A phenylalanine sets the character of this binding site. It is carried on a helix of the target, a ketopantoate reductase family protein from Lactobacillus helveticus, and its aromatic ring offers a binder a broad greasy surface with polar and charged residues close by.

The target sequence, which may be one domain of the protein, is: MKVTIVGGGNIGTQFAVHFAEKDHDVYIRTSKPSCFSSVLSIVNHNGDVIHQGKIKKATSSDKEAFENADLIFVTVPSFLMKKAADQMLPYLKKE

The 65-residue minibinder that served as the first parent sequence is: QSILEDFERTLEELRPYLESSPEGMNFLAVPRKKDYYILITVEGGKLRMIRAKKKNLREVVRRNQ

Predicted complex (target, then binder):
């Protein structure tokens, strides 16, 4: 399944890792795609890797992020939520 | 397992992180194959979830800011 996480902060990255571990094709929609490696990890307070996953792509392209996404999860601050909704609406289709 | 089941399990595992967000913080889940979306907000240190019809996504986001 294709999962798109909007927002590359702490919560967004953790969701991305969890979905990647479950074998979803994970995209992260972010304004700074070059800041992301394809393999992401969650570590505990001792530095042990407790979750790890390979994302499909971090991208600033609305088309790459939203086209054919099976689930979109938006984690941006509330004042950016309207912008995020506007960006994805052209790619939402009725089922 | 469905993608929504995986989302719900992930949400439950990460609930403490979401609930530590500032009061009024919003998250939005938009499943492709449903006629609804799920708005998630932090109120009183707890998540509140609202299902709404897709036809008015921009309007519902505006109302719950």
């Amino acid at each position: 399944m294709k999962v798109t996480i909007v927002g590359g902060g702490n919560i967004g990255t953790q969701f991305a890792v969890h979905f990647a571990e479950k074998d979803h094709d994970v995209y992260i929609r972010t304004s700074k795609p070059s800041c992301f490696s394809s393999v992401l990890s969650i570590v505990n307070h001792n530095g042990d890797v407790i979750h790890q996953g390979k994302i499909k792509k971090a991208t600033s392209s609305d088309k790459e992020a939203f086209e054919n996404a099976d689930l979109i999860f938006v984690t941006v601050p509330s004042f950016l939520m309207k912008k995020a909704a506007d960006q994805m609406l052209p790619y939402l289709k009725k089922e | 397992q469905s993608i929504l089941e995986d989302f719900e399990r992930t949400l439950e595992e990460l609930r403490p992180y979401l609930e530590s967000s500032p009061e009024g913080m919003n998250f939005l889940a938009v499943p492709r194959k449903k006629d609804y979306y799920i708005l998630i907000t932090v109120e009183g240190g707890k998540l509140r979830m609202i299902r709404a019809k897709k036809k008015n996504l921009r309007e519902v986001v505006r109302r719950n800011q």

The phenylalanine is Phe15. In the starting complex it met Phe7, Thr10, Leu14 and Leu18 from the binder's first helix. Binder Phe27, Leu28 and Val30 lay along the target strand containing Leu71, Phe73 and Val74, while the binder's second helix reached target Lys82 and Leu89. Structures and binding outcomes alike are computed here, not measured, and may be wrong.

The first candidate carried S21L/N26Q. Compared with the parent sequence, it was predicted to enhance affinity for the target, and both mutations were carried forward. Ser21, in a loop, had only grazed target Ile11; Leu21 made firm contact with it. On the first strand, Asn26 had hydrogen-bonded to target Ser78 through both backbone and side chain, and Gln26 kept only loose contacts there. The added greasy contact may have outweighed the lost polar ones, though the two mutations were not separated.

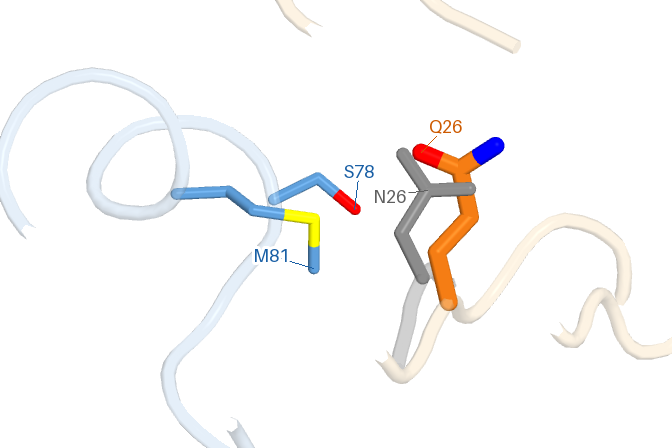
N26Q on the binder's first strand, with target Ser78 and Met81; the old side chain is gray, the new one orange and the target blue. Only one of the repeated predictions is pictured each time, with dashes for its possible hydrogen bonds; a bond that most other predictions lack is treated as absent in the text.

The next candidate was L28Y/I40A. With these mutations, binding to the target was predicted to be poorer, and the parent sequence stood. Tyr28 kept the backbone pairing with target Val74 and added contacts with Met81, including a side-chain hydrogen bond to its backbone. Ala40, on the second strand, lost a slight touch on target Phe73, and binder Phe27 lost Ile11. The smaller side chain at 40 may have cost greasy contact that the tyrosine did not repay.

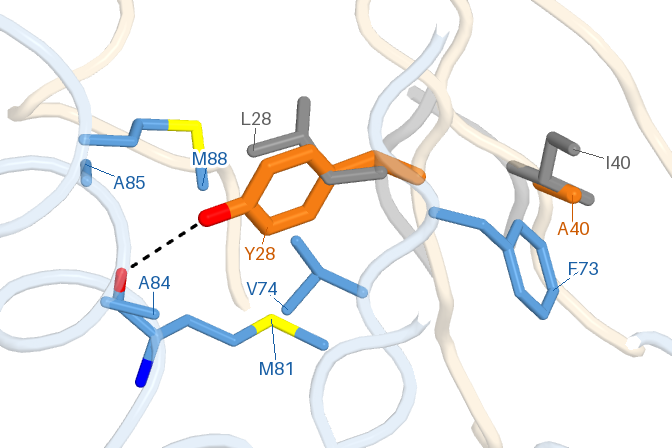
L28Y and I40A, with target Phe73, Val74, Met81, Ala84, Ala85 and Met88.

L11I/V61I followed. For complex formation with the target, the predicted consequence was essentially no difference, and neither mutation was kept. On the first helix, Ile11 rested more firmly on target Phe15 than Leu11 had. On the second, Ile61 held Met81 but exchanged Lys82 for Ala85. Both changes swapped one aliphatic side chain for another, which may be why so little changed.

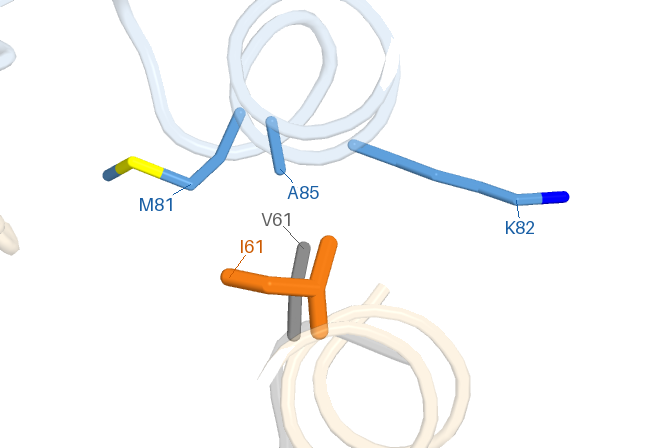
V61I on the binder's second helix, with target Met81, Lys82 and Ala85.

The candidate F7Y/V30N, according to the prediction, bound the target far worse than the parent sequence, and it was dropped. Phe7 had touched target Phe15, Phe19, Leu71 and Phe73; Tyr7 kept only the last two. Asn30 preserved the strand pairing with target Ile72, but its side chain lost Met88 and Leu92. Placing polar groups against greasy surface at two points is a likely cause, with the shares unknown.

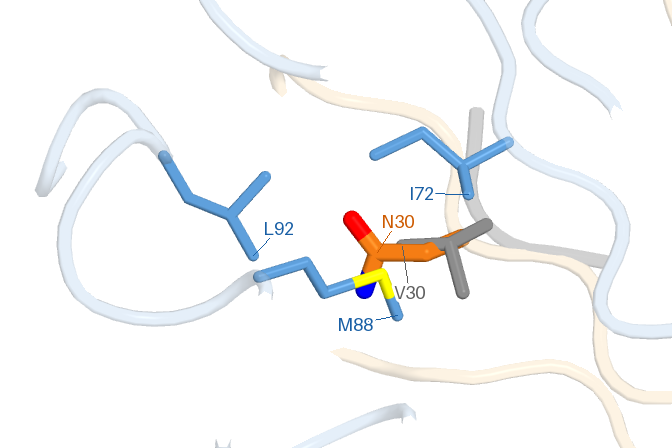
V30N on the binder's first strand, with target Ile72, Met88 and Leu92.

In Q26A/F27Y, both mutations fell on the first strand. This binder was predicted to bind the target less avidly than the parent sequence, which was retained. Ala26 still made only loose contacts around target Ser78 and Met81. Tyr27 met the same three residues as Phe27 had: Ile11, Phe73 and Thr75. The added hydroxyl may have suited this mostly greasy spot poorly, but the contacts alone do not settle the matter.

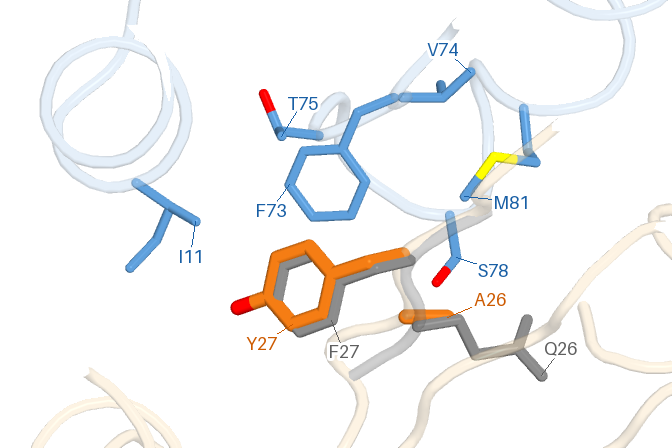
F27Y and Q26A, with target Ile11, Phe73, Val74, Thr75, Ser78 and Met81.

Y17W/L18P/L57F, compared with the parent sequence, was predicted to reduce affinity for the target severely, and nothing was carried forward. Trp17 kept target Ile11 but lost Gln14 and the hydrogen bond to Asn10 that Tyr17 had made. Pro18 lost Phe15 altogether, while Phe57 retained Ala85 and Leu89. Proline commonly disrupts helices, so L18P is a plausible culprit, though not an isolated one.

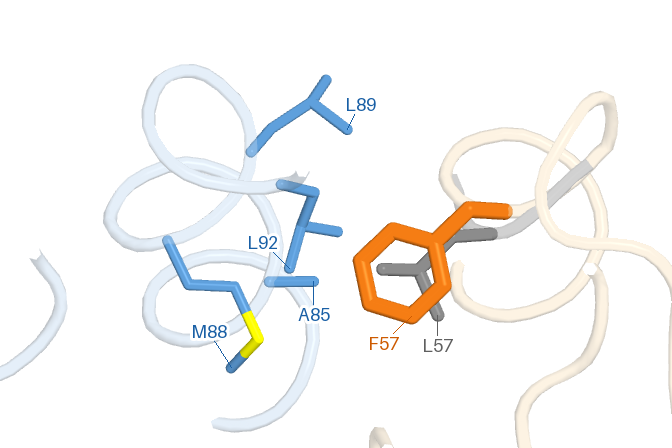
L57F on the binder's second helix, with target Ala85, Met88, Leu89 and Leu92.

F7Y/E13R/L18I placed all its mutations on the first helix. Binding to the target was predicted to be poorer, and the parent sequence was unchanged. Tyr7 lost target Phe19 but here kept Phe15, Leu71 and Phe73. Arg13 gained a hydrogen bond to His18, while Ile18 slipped from Phe15 to a faint touch on Ile11. The binder's own Arg9 also came near target Lys22, and this crowding of like charges may have contributed.

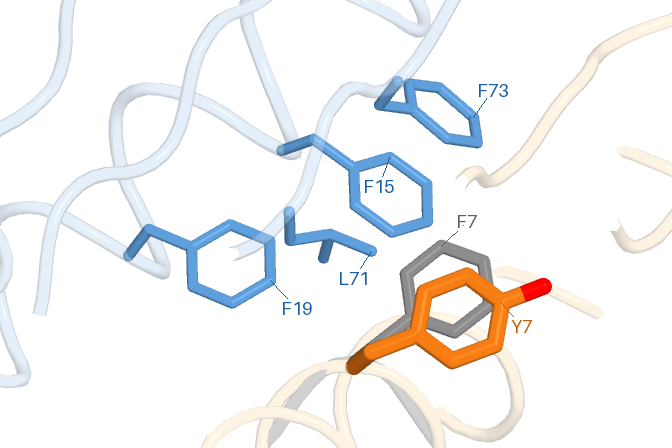
F7Y on the binder's first helix, with target Phe15, Phe19, Leu71 and Phe73.

The next candidate, F7M/M25L, was expected to make no real difference to complex formation with the target, and it was not adopted. Met7 gave up target Phe15 but kept Phe19, Leu71 and Phe73. Leu25, on the first strand, made a new contact with Met81. Methionine is also greasy, which may explain why position 7 tolerated it in this pairing.

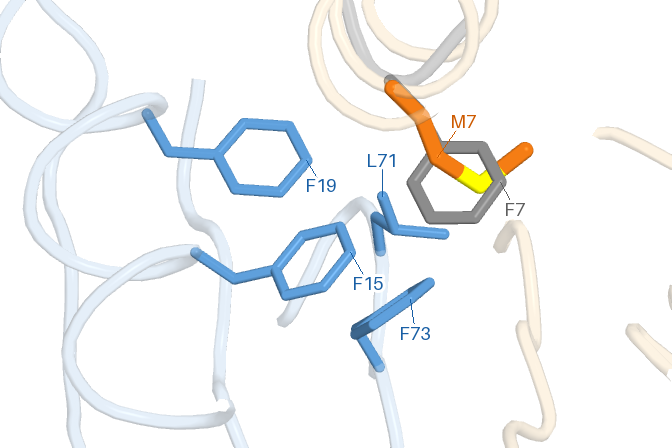
F7M on the binder's first helix, with target Phe15, Phe19, Leu71 and Phe73.

According to the prediction, the L28I/V61E variant bound the target about as well as the parent sequence, which was kept. Ile28 maintained the backbone pairing with target Val74 and gained Met81. Glu61 lost both of Val61's contacts, Met81 and Lys82. The greasy gain at 28 may have offset the loss at 61, but the pair cannot show this.

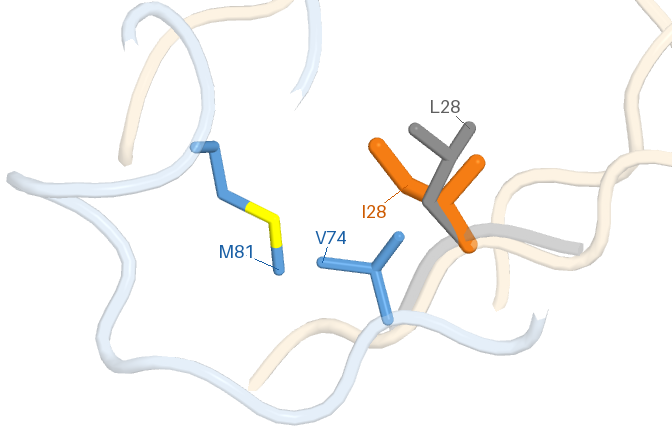
L28I on the binder's first strand, with target Val74 and Met81.

The binder with E13Q/Q26R was predicted to bind the target about as avidly as the parent sequence, and neither mutation was retained. Gln13 stayed against target His18 and added side-chain hydrogen bonds to His18 and Lys22. Arg26 made the same kind of loose contacts as Gln26. The new hydrogen bonds may have been offset by the loss of glutamate's negative charge near Lys22.

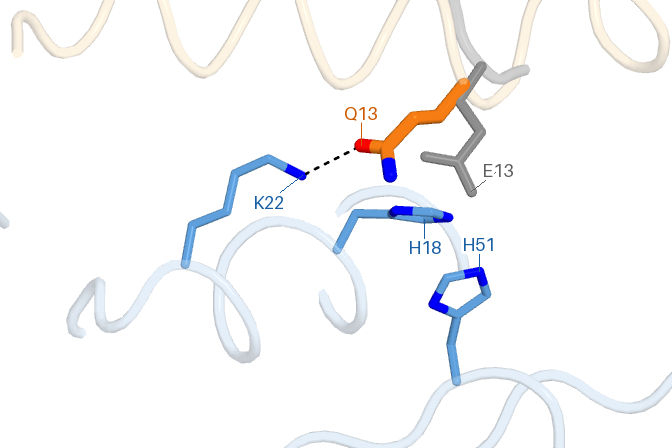
E13Q on the binder's first helix, with target His18, Lys22 and His51.

L14Y/F27L, compared with the parent sequence, was predicted roughly to preserve affinity for the target, and the parent sequence remained. Tyr14 kept target Gln14, Phe15 and His18 and added hydrogen bonds to Gln14 and His18. Leu27 touched the same residues as Phe27 had, but binder Leu21 lost Ile11. New polar contacts at 14 may have balanced losses elsewhere.

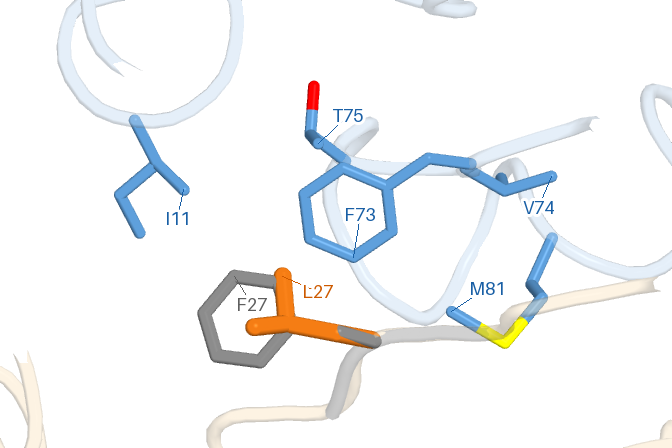
F27L on the binder's first strand, with target Ile11, Phe73, Val74, Thr75 and Met81.

With I3V/R9E/T10I, binding to the target was predicted to be better, and all three mutations entered the parent sequence. On the first helix, Val3 kept most of Ile3's contacts, losing only target Val3. Glu9 formed a salt bridge with Lys22, where Arg9 had made no steady contact. Ile10 added Phe19 and Lys22 to Phe15 and His18. Opposite charge and extra greasy surface offer a sound rationale, though the credit cannot be divided.

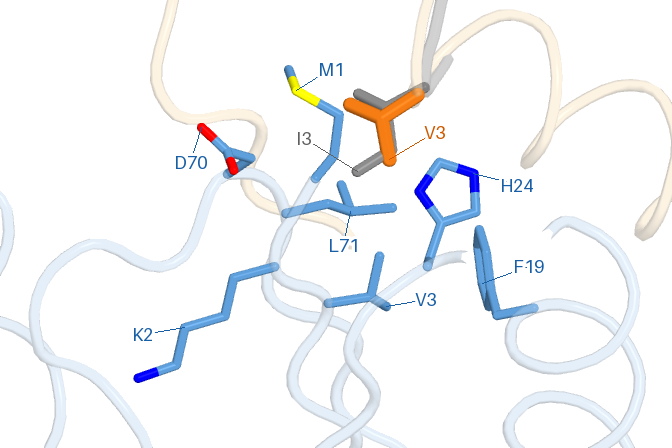
I3V on the binder's first helix, with target Met1, Lys2, Val3, Phe19, His24, Asp70 and Leu71.

F27L/V61I was tested on this new background. The predicted consequence for complex formation with the target was a loss, so the parent sequence stood. Leu27 again reached target Ile11, Phe73 and Thr75, and Ile61 exchanged Lys82 for Met81. Leucine lacks the aromatic ring of phenylalanine, which may matter beside Phe73, but the listed contacts do not account for the result.

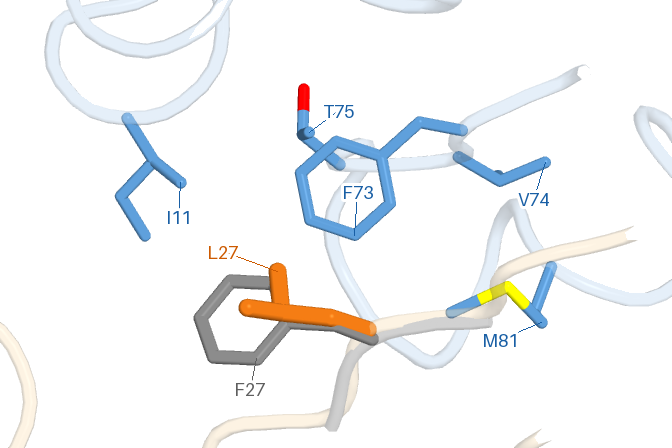
F27L on the later parent sequence, with target Ile11, Phe73, Val74, Thr75 and Met81.

According to the prediction, the L21F/L39Y variant bound the target worse than the parent sequence, and it was not kept. Phe21 still touched target Ile11, and binder Leu18 gained that residue too. Tyr39, on the second strand, lost a faint contact with Met81. The bulkier rings may have fitted less well, but the contacts give no clear reason.

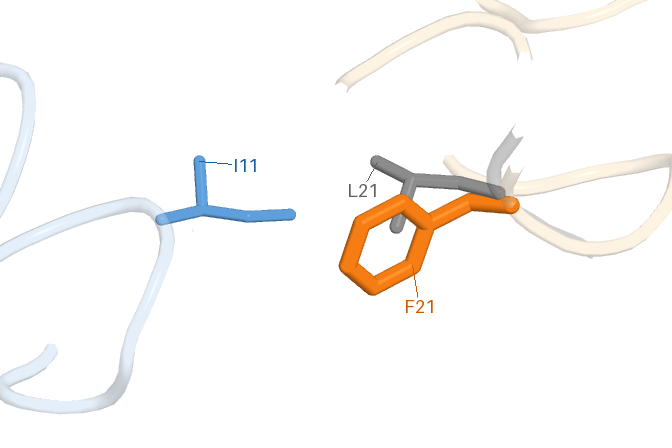
L21F in the binder loop, with target Ile11.

The binder with Y37F/V61I was predicted to bind the target more avidly than the parent sequence, and both mutations were carried forward. Residue 37, on the second strand, had no steady target contact before or after. Ile61 moved from target Lys82 to Met81, and binder Gln65 gained a side-chain hydrogen bond to the backbone of Ser78. Isoleucine's extra greasy surface may suit Met81, but Y37F could have contributed through the binder's own fold.

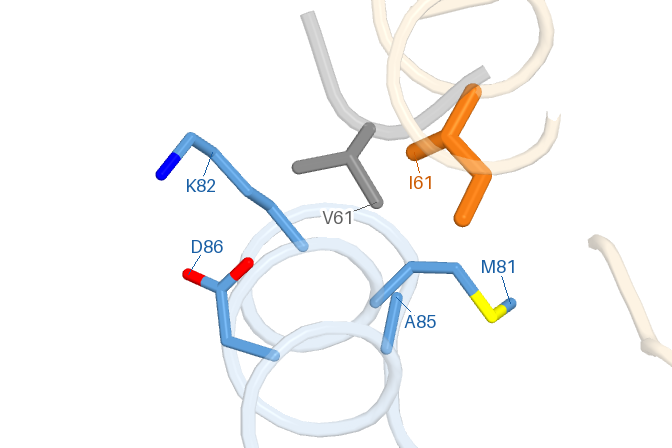
V61I on the binder's second helix, with target Met81, Lys82, Ala85 and Asp86.

Y17F/L18I, compared with the parent sequence, was predicted to leave affinity for the target about the same, and it was set aside. Phe17 kept target Ile11 and Gln14 but lost the hydrogen bond to Asn10. Ile18 held Phe15 as Leu18 had. Retention of the greasy contacts may explain the small effect.

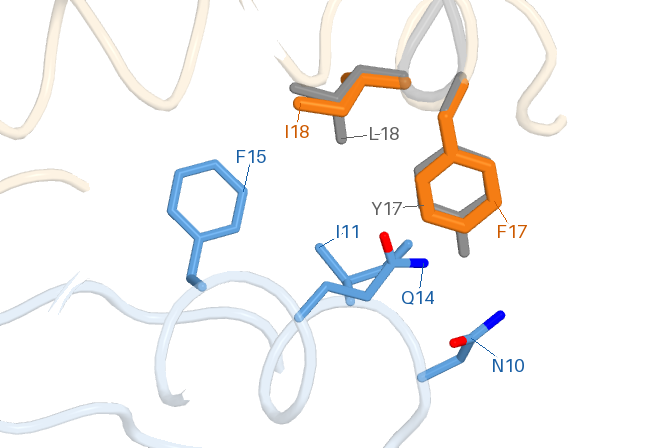
Y17F and L18I on the binder's first helix, with target Asn10, Ile11, Gln14 and Phe15.

If I10T/Q65V was made, binding to the target was predicted to be comparable, and the parent sequence was unchanged. Thr10 kept Phe15 and His18 but lost Phe19 and Lys22. Val65, near the chain's end, exchanged the hydrogen bond to Ser78 for side-chain contact with Ser78 and Met81. That new greasy contact may have compensated for the losses.

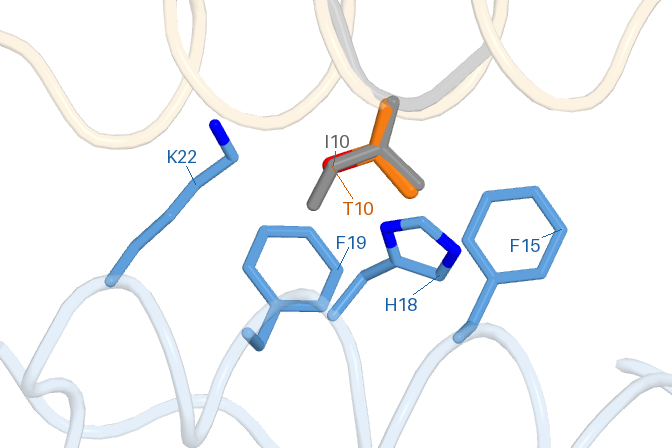
I10T on the binder's first helix, with target Phe15, His18, Phe19 and Lys22.

For E9W/L14H/F27V, the predicted consequence for complex formation with the target was a loss, and the candidate was rejected. Trp9 still lay against Lys22 but could not form the salt bridge. His14 gained hydrogen bonds to target Gln14 and His18. Val27 lost Ile11, keeping Phe73 and Thr75. The missing charge pair and the smaller side chain at 27 are both reasonable suspects.

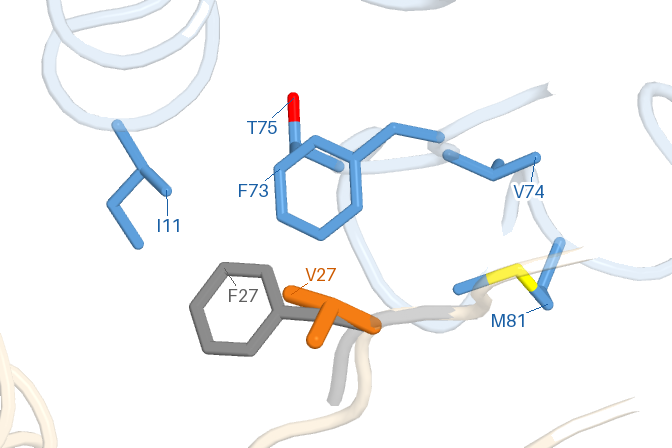
F27V on the binder's first strand, with target Ile11, Phe73, Val74, Thr75 and Met81.

P31G/L57V/Q65A was, according to the prediction, a far worse binder of the target than the parent sequence, and it was discarded. Gly31 had only a faint touch on Asp70 and Leu71 in place of proline's firm contact with Leu71. Val57 kept Ala85 and Leu89, and Ala65 lost the hydrogen bond to Ser78. Three smaller side chains leave less surface to bury, a probable but undivided cause.

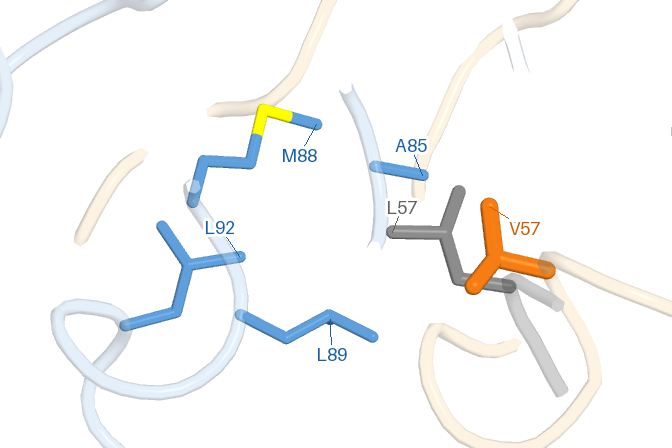
L57V on the binder's second helix, with target Ala85, Met88, Leu89 and Leu92.

The best design overall was therefore the parent sequence that had taken up Y37F/V61I. It differs from the start by S21L, N26Q, I3V, R9E, T10I, Y37F and V61I, and is predicted to bind far better than the starting design. Its sequence is: QSVLEDFEEILEELRPYLESLPEGMQFLAVPRKKDYFILITVEGGKLRMIRAKKKNLREVIRRNQ

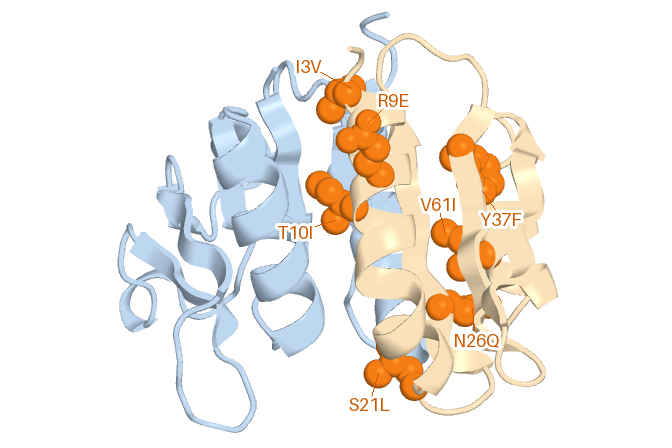
The whole final complex, with the target in pale blue, the binder in pale orange and the side chains that differ from the start as orange spheres.

Taken together, the predictions favor a binder that lays a greasy helix face against target Phe15 and Phe19 and a strand beside Leu71 to Val74. Position 7 wants a greasy side chain: phenylalanine served, methionine was tolerated, and tyrosine appeared only in poorer candidates. Position 18 suits leucine, perhaps isoleucine, but proline is best avoided. Position 10 can use isoleucine, although threonine was tolerated when paired with Q65V.

Near Lys22, glutamate at 9 is a sensible choice, and positive charge is a risk. On the strand, position 27 favors phenylalanine; tyrosine and valine accompanied losses, and leucine gave mixed results. Position 28 accepts leucine or isoleucine, and position 30 probably needs a greasy side chain such as valine. Leucine at 21 offers useful contact with Ile11.

On the second helix, leucine at 57 is the safest choice, and isoleucine at 61 can work, though its effect varied with its partners. Proline at 31 and glutamine at 65 are worth keeping, but valine was tolerated at 65. Most of these mutations were tested in combination, so these are preferences to test further, not settled rules.